The binder covers a face of a gammaproteobacterial DUF695 domain-containing protein made of several strands, their adjoining loops and a helix near the C-terminus. Hydrophobic side chains lie among polar and charged ones across this surface.

Target sequence: MSSKFVIPEPSYQVIHREDMGAKVYAAVNTTLATFEDEPRKLYAWQLSLILKLDTEDEQGLTLPEEAKEIEPFCQQLDVDLRAGGNAVPLARITWNKTRELLFRVYNPVQADELIKSIIEADTTPRPFSYTIDPDEDWKMSEVYLKSFR

The starting design is a helical minibinder of 92 residues: MEKIEKLFRELIKLLYLMIYKYDDDPDKFVKIFQKFLEVYEEFKKEAKKNKRFYDDEKDLMINHILKLFRVISYYNDFKSEFVKKFVPKLIQ

Its third helix runs across the target's strands to the target helix, while its first helix meets the stretch from target D133 to M140. All structures and binding changes here are computed rather than measured, and come from a structure prediction model's assessment of each variant's interface. Each variant makes one substitution in the binder and is compared with the reference, the best design so far.

## Variant 1: V87I

V87, in binder helix 4, rests against target M20. Isoleucine is predicted to be neutral and is not kept. It touches the same methionine, so the extra carbon seems to add little.

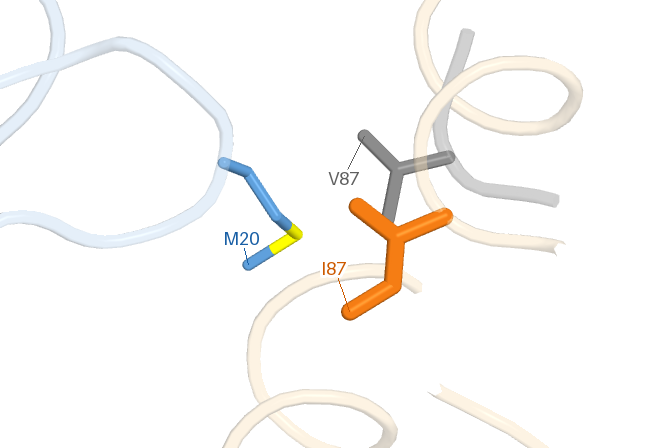
V87I beside target M20, with the old side chain in gray, the new one in orange and target residues in blue. In every panel, a dashed line is a polar contact in that particular model; the discussion ignores those that don't recur across predictions.

## Variant 2: D56N

In binder helix 3, D56 forms a salt bridge with target K52 and touches target P127. Predicted binding is about the same with asparagine, and the reference stands. N56 only grazes K52, suggesting that this salt bridge is dispensable, although new contacts elsewhere may compensate.

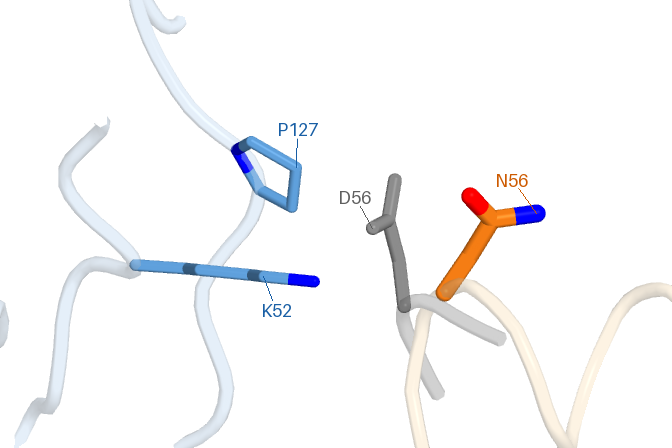
D56N with target K52 and P127.

## Variant 3: V71F

V71 of binder helix 3 lies against V143 of the target helix. The phenylalanine variant is predicted to bind more weakly and is dropped. It cannot be placed reliably on the target, so crowding by the larger ring is only a possible explanation.

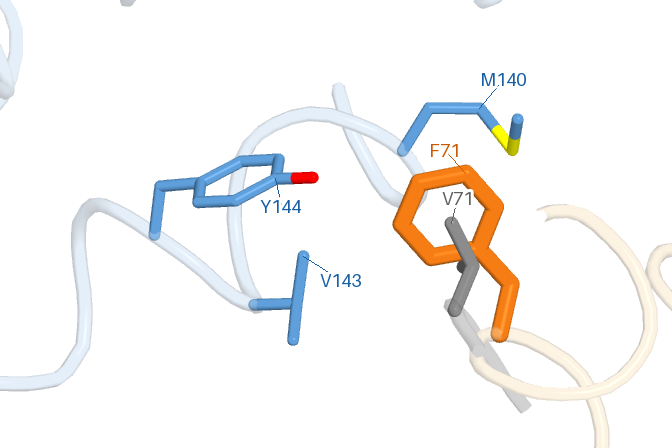
V71F with target M140, V143 and Y144.

## Variant 4: Y74R

Y74, late in binder helix 3, contacts target R17, D19, V143 and Y144, with a hydrogen bond to D19 and a backbone one to K146. Arginine is predicted to diminish binding, so tyrosine stays. The modelled arrangement is uncertain, but a charged group may be a poor partner for the nonpolar surfaces of V143 and Y144.

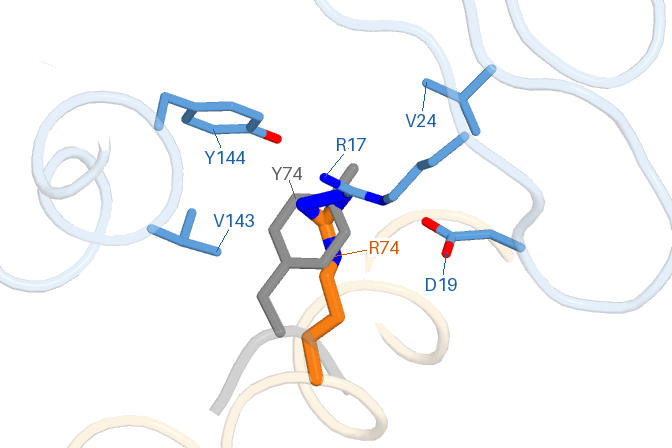
Y74R with target R17, D19, V24, V143 and Y144.

## Variant 5: L66H

On binder helix 3, L66 sits against target M20 and W95. Histidine is predicted to destabilize the complex and is not adopted. No dependable structure emerges, though a polar ring plausibly suits these hydrophobic neighbours less well than leucine does.

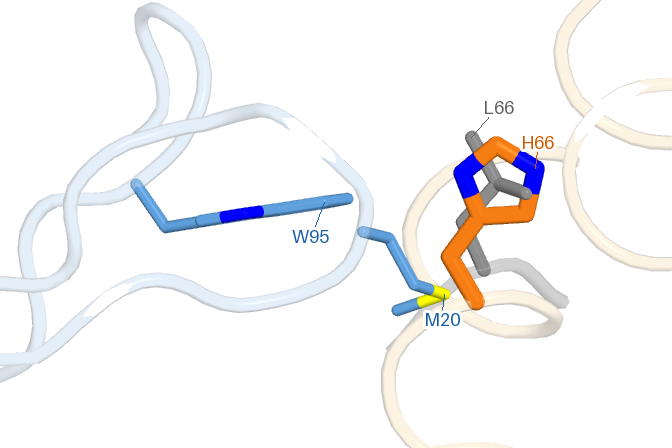
L66H with target M20 and W95.

## Variant 6: N63L

N63, also on binder helix 3, touches target T98. With leucine the design is predicted to bind worse, leaving the reference unchanged. Its position on the target is too uncertain to reveal a cause, but the branched nonpolar side chain may fit poorly here.

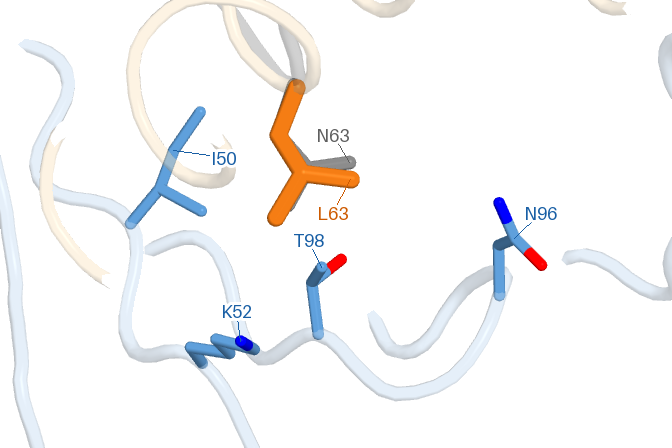
N63L with target I50, K52, N96 and T98.

## Variant 7: K67H

K67 reaches from binder helix 3 to the target's strands, where it hydrogen-bonds to S48, touches I50 and forms a salt bridge with E100. The histidine variant is predicted to bind more tightly and becomes the reference.

H67 lies against target I50, W95 and E100 and hydrogen-bonds to T98 and E100. A ring that offers both packing and hydrogen bonds probably outweighs the loss of the salt bridges from binder K67 and D56.

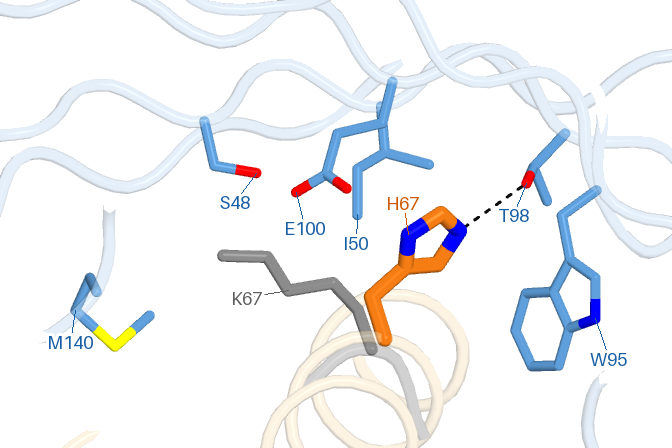
K67H with target S48, I50, W95, T98 and E100.

## Variant 8: H64R

H64, a turn earlier on the same binder helix, contacts target S48, I50 and S129 through T131, hydrogen-bonding to S129 and the backbone of Y130. Arginine is predicted to boost binding greatly and is carried forward with H67.

R64 hydrogen-bonds to both backbone and side chain of target S48 and S129 while still touching I50 and T131. Its reach and multiple donors likely let it tie the two strands to the binder. Binder D56 also regains its salt bridge.

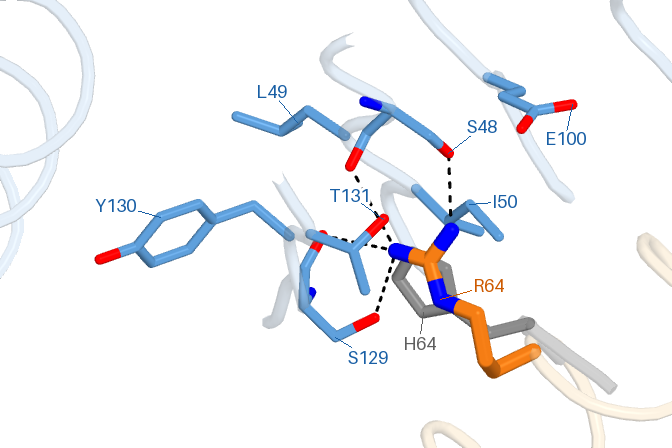
H64R with target S48, I50, E100, S129 and T131.

## Variant 9: Q92N

Q92, the binder's last residue, has no lasting contact with the target. Shortening it to asparagine is predicted to be neutral, and glutamine stays. N92 is equally uninvolved, which probably explains the result.

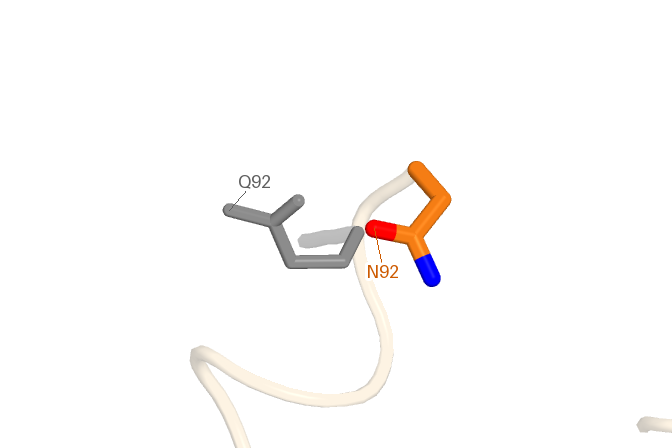
Q92N, with the old binder overlaid on the new pose and no target residue near enough to draw.

## Variant 10: Y74M

Binder Y74 still spans target R17, D19, V143 and Y144 and hydrogen-bonds to D19. Methionine is predicted to be beneficial, and it joins R64 and H67 in the reference.

M74 gives up R17 and D19 but retains V143, Y144 and the backbone hydrogen bond to target K146. Taken with Y74R, this suggests that an uncharged, hydrophobic fit against the target helix matters more than reaching D19.

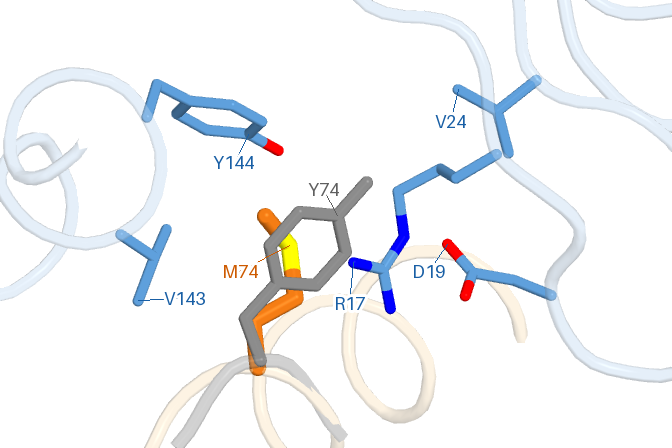
Y74M with target R17, D19, V24, V143 and Y144.

## Variant 11: N63A

Binder N63 continues to rest on target T98. Alanine leaves predicted binding essentially unchanged and is not retained. A63 only brushes target I50 and T98. The amide therefore appears to contribute little, although the leucine variant suggests that the position does not accept every side chain.

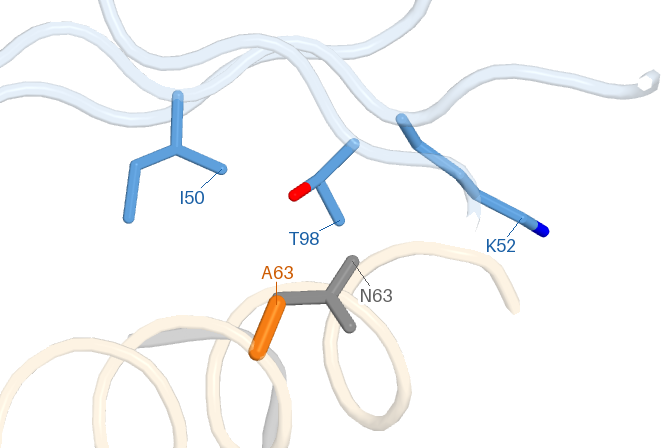
N63A with target I50, K52 and T98.

## Variant 12: V71D

In the current reference, binder V71 makes only light contact with target M140, V143 and Y144. Aspartate is predicted to be deleterious and is discarded. D71 gains a hydrogen bond to Y144, which probably fails to repay the cost of putting a charge in largely nonpolar surroundings. Binder I19 and V87 also lose contact with target M140 and M20, respectively.

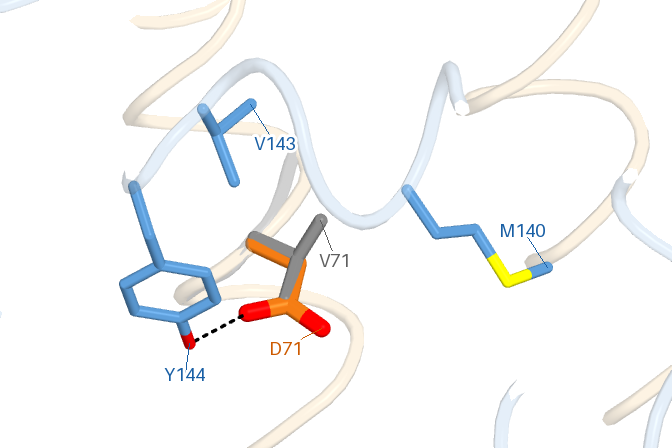
V71D with target M140, V143 and Y144.

## Variant 13: V39I

V39 lies in binder helix 2 and does not consistently touch the target. The isoleucine variant is predicted to bind about as well, so the reference holds. I39 likewise stays out of the interface, where a conservative change would be expected to matter little.

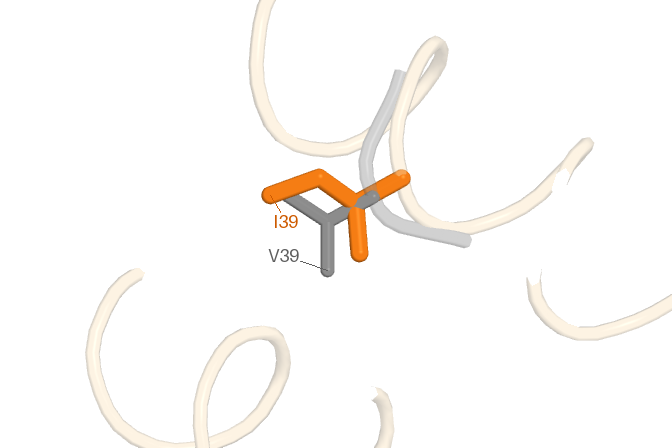
V39I, with no target residue near enough to draw.

## Variant 14: V71A

Binder V71, loosely bordered by target M140, V143 and Y144, is trimmed to alanine. This variant is predicted to bind far more weakly, and valine stays. A71 keeps only a glancing contact with V143, and binder V83 loses target M20.

With phenylalanine and aspartate also disfavored, the site seems to need a medium-sized nonpolar side chain. Such light contacts do not, however, explain the size of the effect.

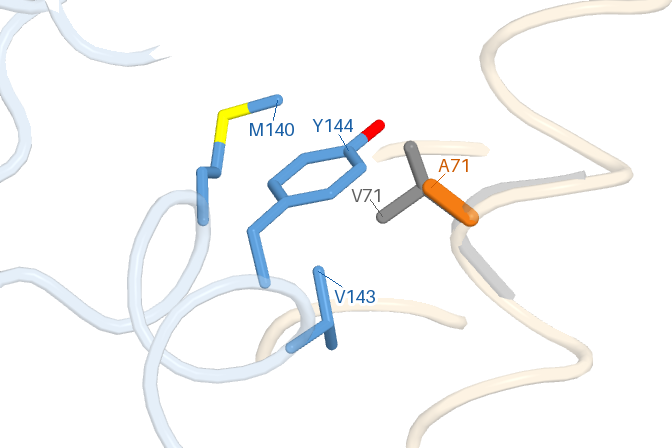
V71A with target M140, V143 and Y144.

## Variant 15: I19K

I19, in binder helix 1, leans on target M140. Lysine is predicted to destabilize the complex severely and is rejected. K19 hardly reaches M140, while the binder loses the Y20 hydrogen bond to target D135, the D23 salt bridge to target K139 and the M74 backbone bond to target K146.

Replacing a hydrophobic contact with a positive charge near K139 may unsettle this whole edge, despite a new salt bridge from binder R70 to target D19.

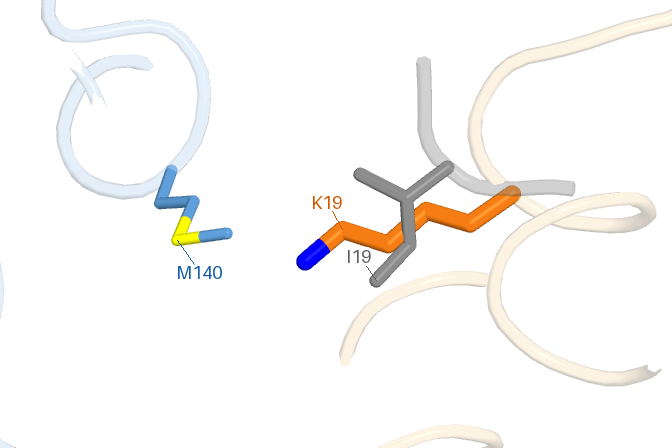
I19K with target M140.

## Variant 16: L60F

L60, early in binder helix 3, covers target P127 and F128. Phenylalanine is predicted to diminish binding, so leucine remains. F60 keeps both contacts and adds target S129, but binder R64 loses its hydrogen bond to the S129 backbone, and binder D56 and N63 lose packing. The larger ring may gain its contact at its neighbours' expense.

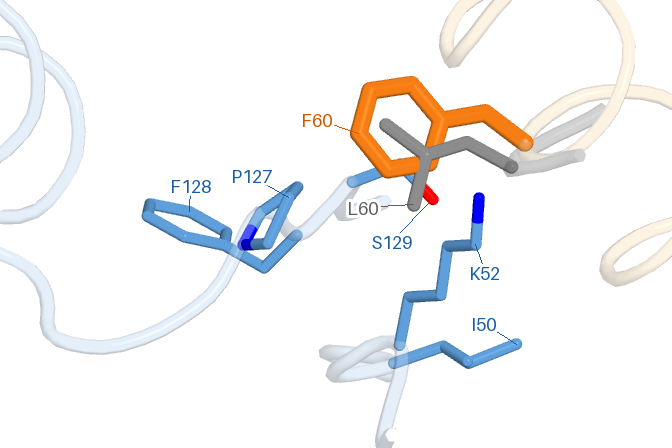
L60F with target I50, K52, P127, F128 and S129.

## Variant 17: L68Y

L68 of binder helix 3 just grazes target M140. The tyrosine variant is predicted to bind worse and is set aside. Y68 touches and hydrogen-bonds to target D133, while binder Y16 loses its own bond to D133 and forms one to the backbone of target P134. The two tyrosines may be competing for one partner.

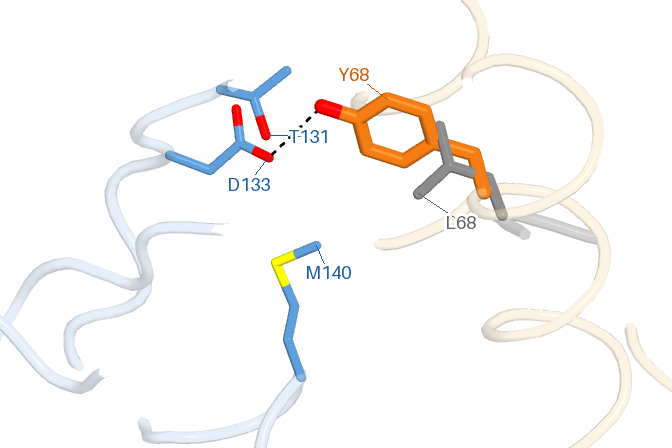
L68Y with target T131, D133 and M140.

## The final design and what the target favors

The best design combines H64R, K67H and Y74M. It has a confidently modelled interface and is predicted to bind far more tightly than the starting design.

Final sequence: MEKIEKLFRELIKLLYLMIYKYDDDPDKFVKIFQKFLEVYEEFKKEAKKNKRFYDDEKDLMINRILHLFRVISMYNDFKSEFVKKFVPKLIQ

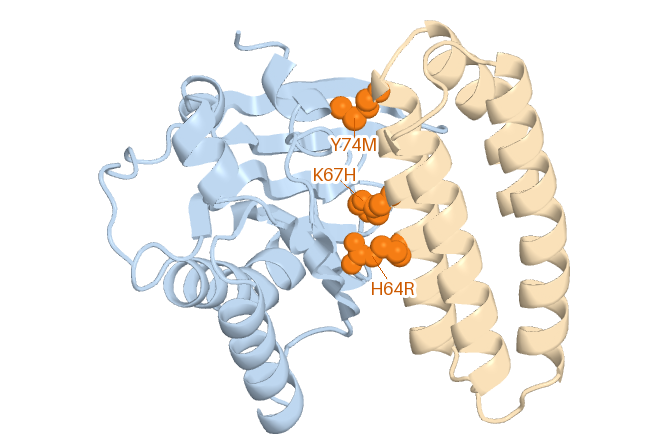
The final complex, with the target in pale blue, the binder in pale orange and the substituted side chains as orange spheres.

At the target's strands, the predictions favor binder side chains that both pack and hydrogen-bond: arginine at 64 to bridge target S48 and S129, and histidine at 67 to meet target I50, W95, T98 and E100.

Around this polar centre they favor hydrophobic residues of suitable size. These are binder L60 on target P127 and F128, L66 on target W95, I19 on target M140, and V71 and M74 facing the target helix. Binder Y16, Y20 and D23 add polar links to target D133, D135 and K139, and binder R70 to target E100 and Y144, although none of these is tested directly.

The predictions disfavor the charged replacements tried at binder positions 19, 71 and 74, histidine at 66, leucine at 63, aromatic bulk at 60, 68 and 71, and shrinking 71 to alanine. They are indifferent to alanine at 63 and to conservative changes at 39, 56, 87 and 92. A new contact appears to offer little when it displaces an established one.